The starting design was an antibody Fv of 234 residues, and modelling could not place it reliably on its target, a YlxR domain-containing protein from Desulfitobacteriaceae. All structures and binding effects described here were computed, and none was measured.

Target sequence: MKTKKIPMRMCLGCQEMKPKKELLRIVKVQDDVLEFDETSKKNGRGAYLCKDQACLEKAVKQRKFQKILGLDPSEEVLGKLGKQCDLP

Starting design: VH: QVQLVQSGAEVKKPGASVKVSCKASGYTFTDYAIHWVRQAPGQGLEWMGYISTLIGVSKYAQNFQDRVTMTRDTSISTAYMELSRLRSDDTAVYYCARLLNPKKKVHAMDYWGQGTTVTVSS VL: DIVMSQSPSSLSASVGDRVTITCKSSQSLYNSGKGKNDLAWYQQKPGKSPKLLIYWASSLASGVPDRFSGSGSGTDFTLTISSLQPEDFATYYCQQWYSGLTFGQGTKLEIK

Modelled complex:
């Protein structure tokens, strides 16, 4: 019987470990640009968020993107992430 | 102490647009999302959408998706709702409202503006 | 969208009566991640903005008299006024936020 391992990552907002498949990925790509990584296949240093508006807002307010990835996301990236989050 | 003060009544013709403002005071504006709810005469409450005041992202009820725009100006603690291509059944009182506790994902609204009457008639 | 059905549409009662108003959702409002039901109750008097009474189905909002209480879980919820006062003349609305945000059609409470 094979043991299944579920990849776990920490949400940037709530700082809880969650299955990777339940999280949004944000990646720093070439030239210090942040992107929403819809496929989870982009190369670069990544960070993760719950699909939850509260987690996104907490990460922005506490500047977690700057602390972890070295820069804040653009309004365009925040808009893309926000569209993926649950309603209130 | 918490207050949401809305702009005054509007009378519009079909096909026009209306923009209602909602100025917040007594709390940190960017800590709470603003919801917009309307009520036609003699009718119940209808949710239109919300805006995150911190990041400016909006989500709209499906019925309004193609006609409503919600924005905010954090420098004056003011949220805006604009409804375009007005028709007579858009006649209603329009309310802005603040969430009770966004950190706990409680999307009940504990403070409401006084309402803005928008009348659409030919 | 989750449909919220209130009953009765209206009722009349006397001061001192116990009043119950029900709200039924088209799907469960119980959020297992929160351990809570995503339901609120509002009071609205003629010409006034709504006032929050209850959230999470049973939690009393600040400044609301304790004669108001909420109960229920899943799809069936009740607002109770234990001893009706003259100032309780109003329309009452339930609201869910489990998926999107919708209100019941309202229950008009008239004082005899």
């Amino acid at each position: 019987m094979k043991t299944k391992k579920i990849p776990m990552r920490m949400c940037l907002g709530c700082q809880e470990m969650k299955p990777k498949k339940e999280l949004l990925r944000i990646v720093k790509v070439q030239d210090d640009v942040l992107e929403f990584d819809e496929t989870s296949k982009k190369n670069g240093r990544g960070a993760y968020l719950c699909k939850d508006q509260a987690c996104l807002e907490k990460a922005v307010k506490q500047r977690k993107f700057q602390k972890i990835l070295g820069l804040d996301p653009s309004e365009e990236v925040l808009g893309k992430l926000g569209k993926q989050c649950d309603l209130p | 102490q918490v207050q949401l003060v809305q702009s005054g009544a509007e009378v519009k013709k079909p096909g026009a647009s209306v923009k209602v403002s909602c100025k917040a005071s007594g709390y940190t504006f960017t800590d709470y999302a603003i919801h917009w709810v309307r009520q036609a005469p003699g009718q119940g409450l209808e949710w239109m959408g919300y805006i995150s005041t911190l990041i400016g992202v909006s989500k709209y009820a499906q019925n309004f998706q193609d006609r409503v725009t919600m924005t905010r100006d954090t420098s004056i603690s003011t949220a805006y709702m604009e409804l375009s291509r007005l028709r007579s059944d858009d006649t209603a009182v329009y309310y802005c409202a603040r969430l009770l506790n966004p950190k706990k994902k409680v999307h009940a609204m504990d403070y409401w503006g006084q309402g803005t009457t928008v009348t659409v008639s030919s | 969208d989750i449909v919220m059905s209130q009953s009765p549409s209206s009722l009349s009662a006397s001061v001192g009566d116990r009043v119950t108003i029900t709200c039924k959702s088209s799907q469960s409002l119980y959020n297992s991640g929160k351990g809570k039901n995503d339901l609120a109750w509002y009071q609205q008097k003629p010409g006034k903005s709504p006032k929050l009474l209850i959230y999470w189905a049973s939690s009393l909002a600040s400044g609301v008299p304790d004669r108001f209480s909420g109960s229920g879980s899943g799809t069936d919820f009740t607002l109770t006024i234990s001893s009706l006062q003259p100032e309780d003349f109003a329309t009452y609305y339930c609201q869910q936020w489990y998926s999107g945000l919708t209100f019941g059609q309202g229950t008009k409470l008239e004082i005899k």

Residues are numbered sequentially along each chain, not by an antibody scheme. Binder residues are marked VH or VL, and all others belong to the target.

## Variant 1

The first swaps were S to R at VH position 52 and P to T at VH position 102, neither old residue having contacts that could be assigned. Relative to the start, they made the Fv a poorer predicted binder. The variant had no reliable placement either, so contacts could not explain the drop, and both swaps were discarded.

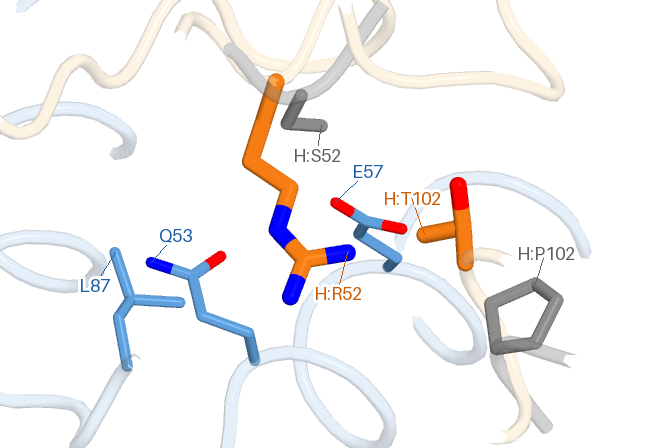
VH S52 to R and VH P102 to T, with old side chains gray, new ones orange, and target Q53, E57 and L87 blue. Here and below, any dashes link polar atoms that lie close in one sampled model; the description keeps to bonds found in a majority of the models.

## Variant 2

The unplaced starting design next received P to L at VH position 102 and H to Y at VH position 107, both in CDR-H3. Introducing them increased its predicted affinity, making this the best design so far.

A defined pose emerged, with VH L102 against target A54 and E57 on a helix, and VH Y107 against the target's last residue, P88. Leucine offers a nonpolar surface and aromatic rings pack well on proline, so either or both may have anchored the Fv.

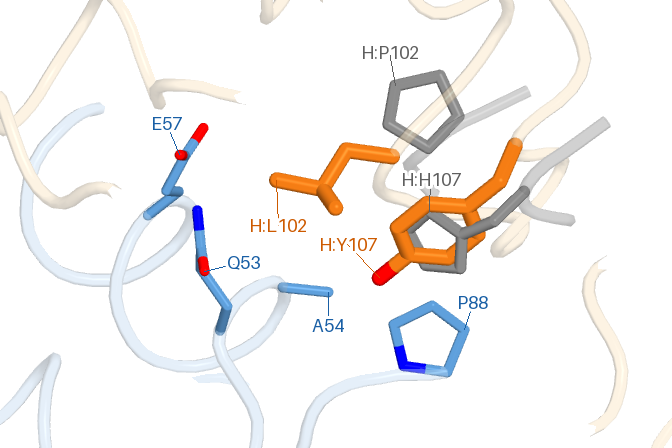
VH P102 to L and VH H107 to Y, with target Q53, A54, E57 and P88.

## Variant 3

This variant combined I to L at VH position 55 with Y to F at VH position 107. The isoleucine, in CDR-H2, lay among target L56, E57, V60 and L78, and the tyrosine touched P88. The computed effect on binding was neutral, and neither swap was kept. Both new residues retained the same partners, suggesting that another aliphatic side chain fitted the patch and that the tyrosine hydroxyl added little.

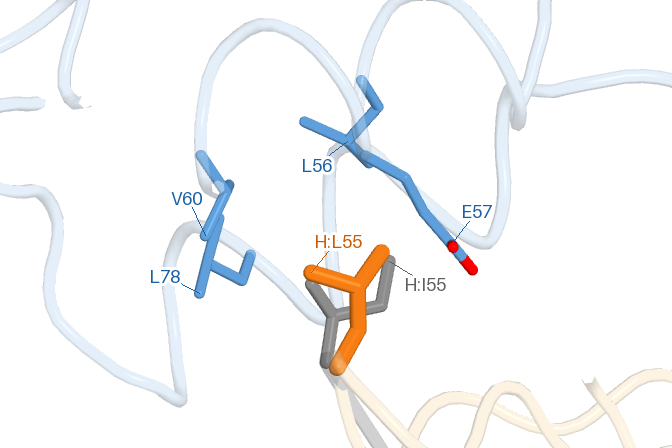
VH I55 to L, with target L56, E57, V60 and L78.

## Variant 4

The swaps were L to I at VH position 102, which touched target A54 and E57, and Y to F at VL position 98, which grazed P88 from CDR-L3. With them, the Fv was expected to bind much as before, and they were not adopted. VH I102 packed only on E57, while VL F98 stayed marginal. A similarly sized aliphatic residue seemed tolerable at VH position 102.

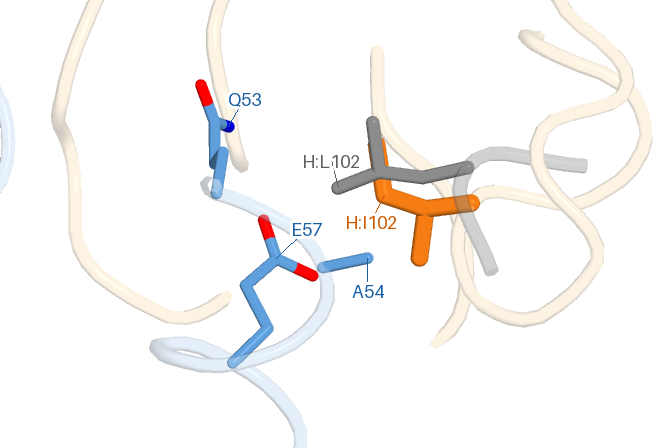
VH L102 to I, with target Q53, A54 and E57.

## Variant 5

CDR-H3 received N to D at VH position 101 and K to H at VH position 105. The asparagine had no lasting target contact, whereas the lysine formed a salt bridge with target D52. The variant was predicted to leave the Fv better able to bind, and both swaps were carried forward.

VH H105 both hydrogen-bonded to D52 and packed against it, which may have suited that loop better than a flexible lysine. VH D101 remained off the target, though an indirect contribution was possible. VH Y50 lost a hydrogen bond to Q53.

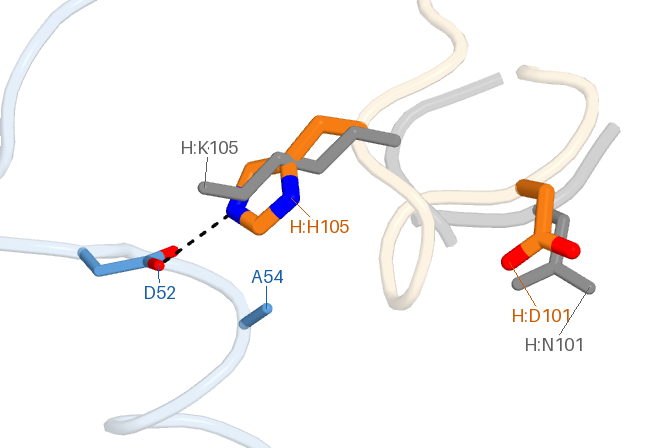
VH K105 to H and VH N101 to D, with target D52 and A54.

## Variant 6

A to S at VH position 33 came with G to D at VL position 33. Each lay in its chain's first CDR, without consistent target contact. In the modelling, this variant bound far more strongly than the best design so far, and replaced it.

The new VH S33 hydroxyl hydrogen-bonded to target Q53, VH Y50 regained its bond to Q53, and VL L101 came against P88. VL D33 found no steady partner. Satisfying the glutamine's amide was a plausible source of the gain, although the serine was not tested alone.

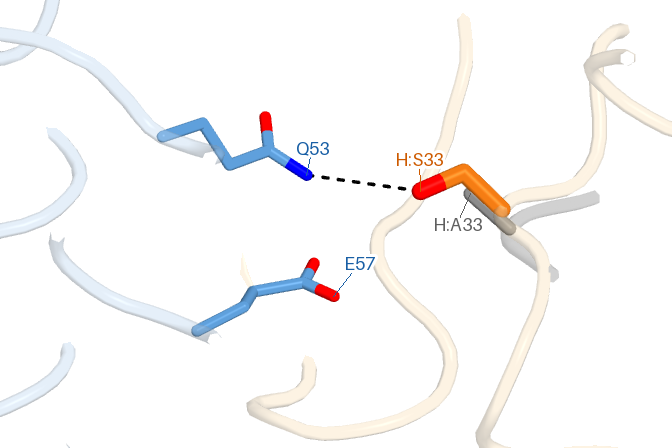
VH A33 to S, with target Q53 and E57.

## Variant 7

Here the swaps were K to M at VH position 59 and H to Y at VH position 105. The CDR-H2 lysine hydrogen-bonded to the backbone of target G82, K83 and C85 and rested on L87, while the histidine engaged D52. Relative to the best design so far, the pair made the Fv a far poorer predicted binder and was dropped.

VH M59 kept only the L87 contact. VH Y105 still engaged D52 and added A54, while VL L101 left P88. The likeliest cost was the lysine's amino group, whose hydrogen bonds methionine cannot supply.

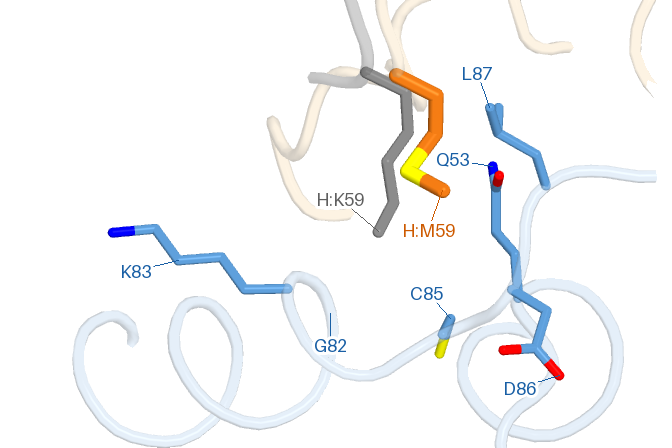
VH K59 to M, with target Q53, G82, K83, C85, D86 and L87.

## Variant 8

K to W at VH position 59 was paired with L to H at VH position 102. The lysine held the target backbone and L87, and the leucine covered Q53, A54 and E57. Introducing the swaps sharply decreased predicted affinity, so neither was retained.

VH W59 touched Q53, G82 and L87 but made no backbone bonds. VH H102 kept the leucine's partners and added a hydrogen bond to E57, while VH H105 lost its packing on D52. The new contacts apparently could not replace the lysine's bonds, though the histidine may also have hurt.

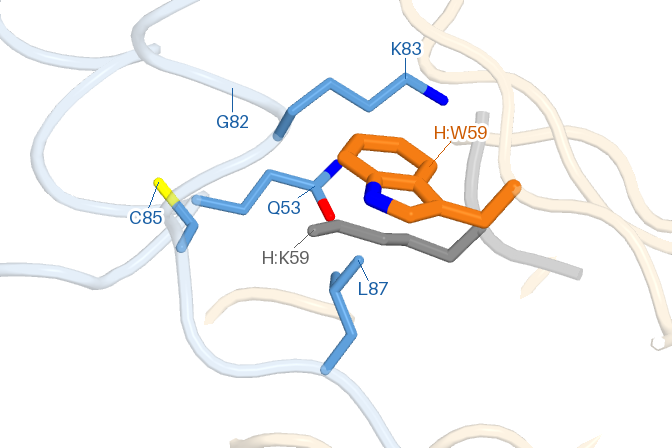
VH K59 to W, with target Q53, G82, K83, C85 and L87.

## Variant 9

This variant carried S to A at VH position 58, which had no stable target contact, and L to I at VL position 101, which touched P88. The predicted effect on binding was positive, and it became the best design so far.

VH A58 stayed off the target and VL I101 still met P88. Nearby, VH Y50 gained packing on P88 and lost its bond to Q53, and VH V57 reached K83. A subtle repacking may have explained the gain, which could not be assigned to either swap.

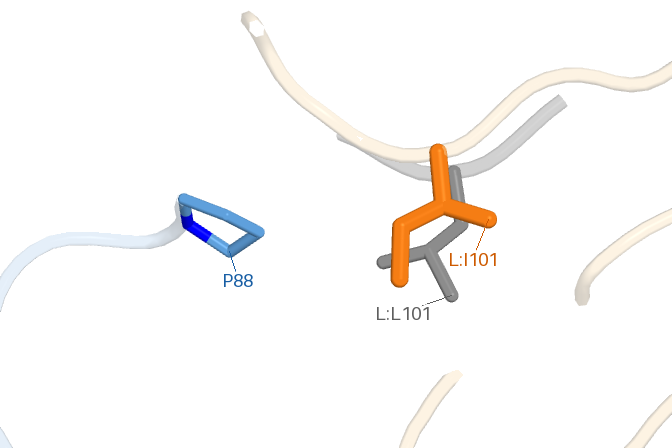
VL L101 to I, with target P88.

## Variant 10

The swaps were L to I at VH position 54, which lay on target E57, V60 and K61, and Y to F at VH position 107, beside P88. With them, the Fv was expected to bind less avidly, and both were set aside.

The new residues kept those partners and VH I55 gained V60, but VH S33 lost its bond to Q53, VH Y50 left L87 and VH V57 left K83. Since the phenylalanine had seemed harmless in variant 3, isoleucine's branching near the backbone was the likelier disturbance.

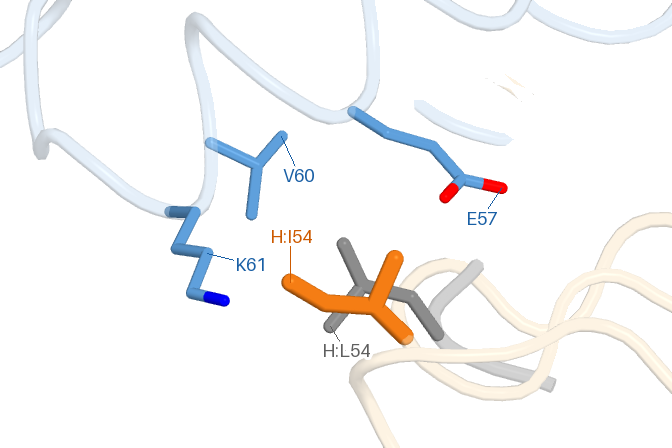
VH L54 to I, with target E57, V60 and K61.

## Variant 11

S to T at VH position 33 accompanied L to S at VH position 102. The old serine bonded to target Q53, and the leucine packed against Q53, A54 and E57. The variant was predicted to leave the Fv much less able to bind and was discarded.

VH T33 preserved the hydrogen bond, but VH S102 scarcely reached A54 and E57. VH L54 lost K61 and VH V57 lost G79 and K83, although VH I55 gained V60. Removing the leucine's nonpolar bulk probably mattered, but a cost from threonine was not excluded.

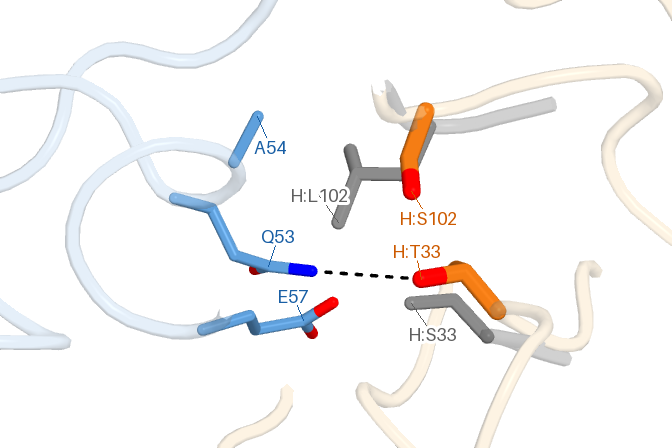
VH L102 to S and VH S33 to T, with target Q53, A54 and E57.

## Variant 12

This variant joined I to R at VH position 55 with S to F at VL position 99. The isoleucine sat against target L56, E57 and L78, and the serine only brushed P88. By prediction, it bound far less strongly than the best design so far, and it was not kept.

The Fv could no longer be placed reliably, leaving new contacts unknown. A long, charged arginine would plausibly suit the leucine-lined patch poorly, though the bulky phenylalanine may have interfered too.

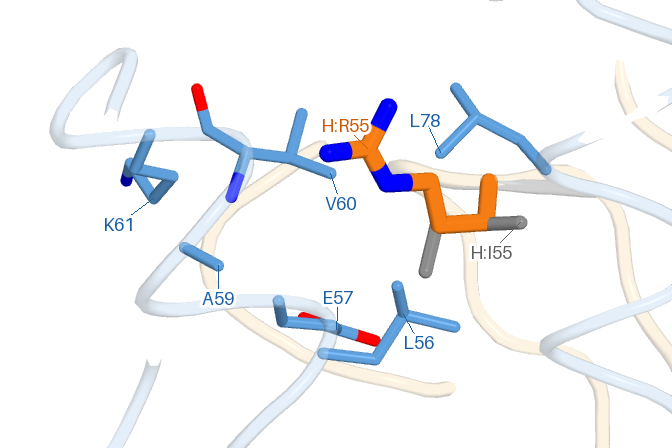
VH I55 to R, laid onto the earlier design's pose, with target L56, E57, A59, V60, K61 and L78.

## Variant 13

CDR-H1 received D to S at VH position 31 and S to Y at VH position 33. The aspartate formed a salt bridge with target K61, and the old serine bonded to Q53. Compared with the best design so far, the swaps made a much poorer predicted binder and were dropped.

VH S31 hydrogen-bonded to K61, and VH Y33 bonded to and packed on Q53 and E57. VH I55 and VH K59 gained contacts, but VH Y50 left P88 and VH V57 left G82 and K83. The lost charge pair, crowding by tyrosine, or both may have outweighed the additions.

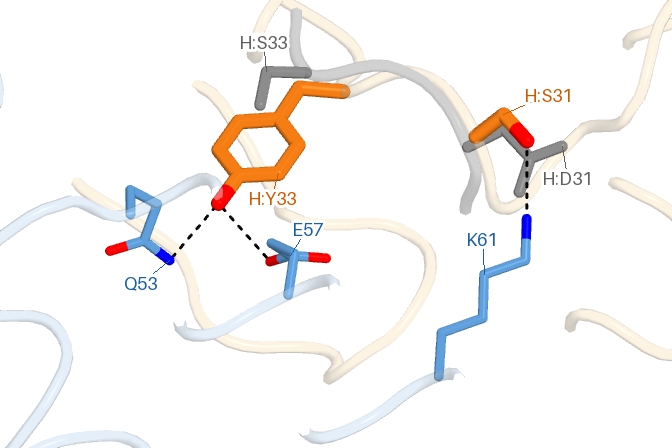
VH S33 to Y and VH D31 to S, with target Q53, E57 and K61.

## Variant 14

The swaps were L to F at VH position 102, which covered target Q53, A54 and E57, and W to V at VL position 97, which packed against P88. Introducing them greatly decreased computed affinity, and neither was adopted.

VH F102 touched E57 and P88, and VL V97 hardly reached P88. VH S33 lost its bond to Q53, VH Y50 left P88 and VH L54 left K61, while VH I55 gained V60. Both a ring too large for the helix face and a gap beside the proline were plausible causes.

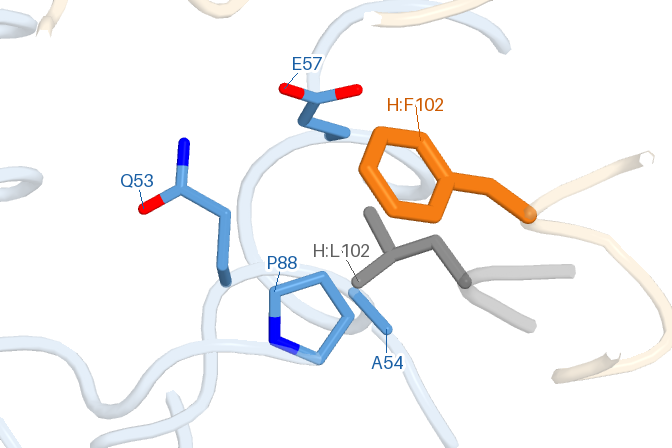
VH L102 to F, with target Q53, A54, E57 and P88.

## Variant 15

L to I at VH position 54 was combined with S to A at VL position 99. The leucine touched target E57, V60 and K61, and the serine skimmed P88. The predicted effect on binding was negative, so the swaps were not kept.

Both positions retained their contacts, but VH Y50 left P88. As in variant 10, VH S33 lost its bond to Q53 and VH V57 left K83. The repetition pointed to the shared isoleucine, without isolating it.

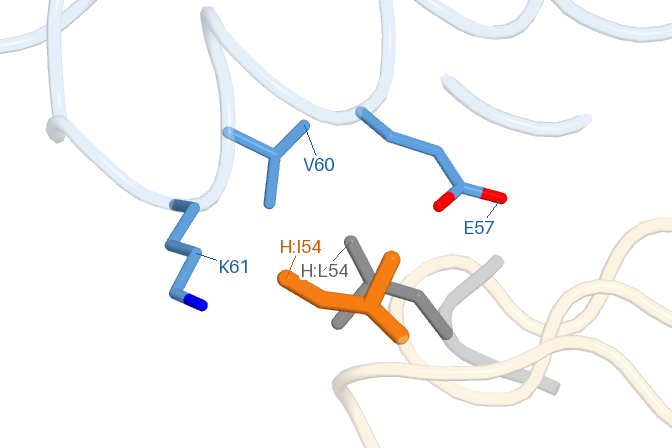
VH L54 to I, with target E57, V60 and K61.

## The resulting design

The best design overall was variant 9, which had a confidently modelled interface and was predicted to bind far better than the start. It had acquired VH S33, A58, D101, L102, H105 and Y107, along with VL D33 and I101.

Final design: VH: QVQLVQSGAEVKKPGASVKVSCKASGYTFTDYSIHWVRQAPGQGLEWMGYISTLIGVAKYAQNFQDRVTMTRDTSISTAYMELSRLRSDDTAVYYCARLLDLKKHVYAMDYWGQGTTVTVSS VL: DIVMSQSPSSLSASVGDRVTITCKSSQSLYNSDKGKNDLAWYQQKPGKSPKLLIYWASSLASGVPDRFSGSGSGTDFTLTISSLQPEDFATYYCQQWYSGITFGQGTKLEIK

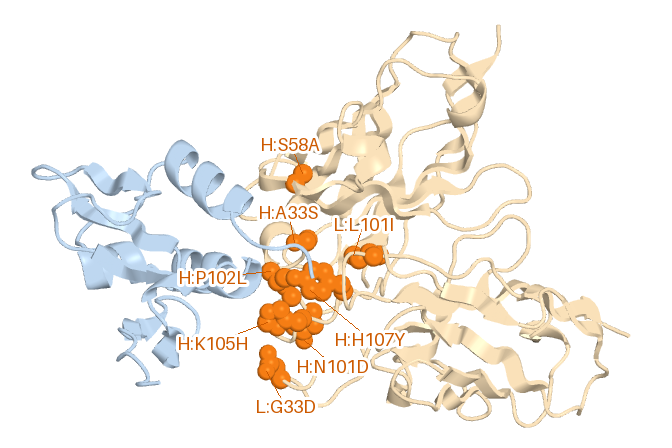
The final complex, with the target pale blue, the binder pale orange, and side chains that differ from the start as orange spheres.

Along the target helix from Q53 to K61, the predictions favored medium-sized aliphatic side chains: leucine at VH position 54, and leucine or isoleucine at VH positions 55 and 102. Around these they favored specific polar partners, namely acidic VH D31 for K61, small VH S33 for Q53, VH S52 for E57 and VH H105 for D52. Toward the target's C-terminus, VH V57 supplied packing, VH K59 donated hydrogen bonds to the backbone, and VH Y50, VH Y107, VL W97 and VL I101 surrounded P88, which also made a backbone hydrogen bond with VL G100.

Because swaps came in pairs, the cautions are inferences. The predictions disfavored variants that removed the lysine at VH position 59, put a charge at VH position 55, moved away from leucine's size and character at VH position 102, or shrank VL W97. They also disfavored trading away the VH D31 salt bridge while enlarging VH S33, even though that added new hydrogen bonds.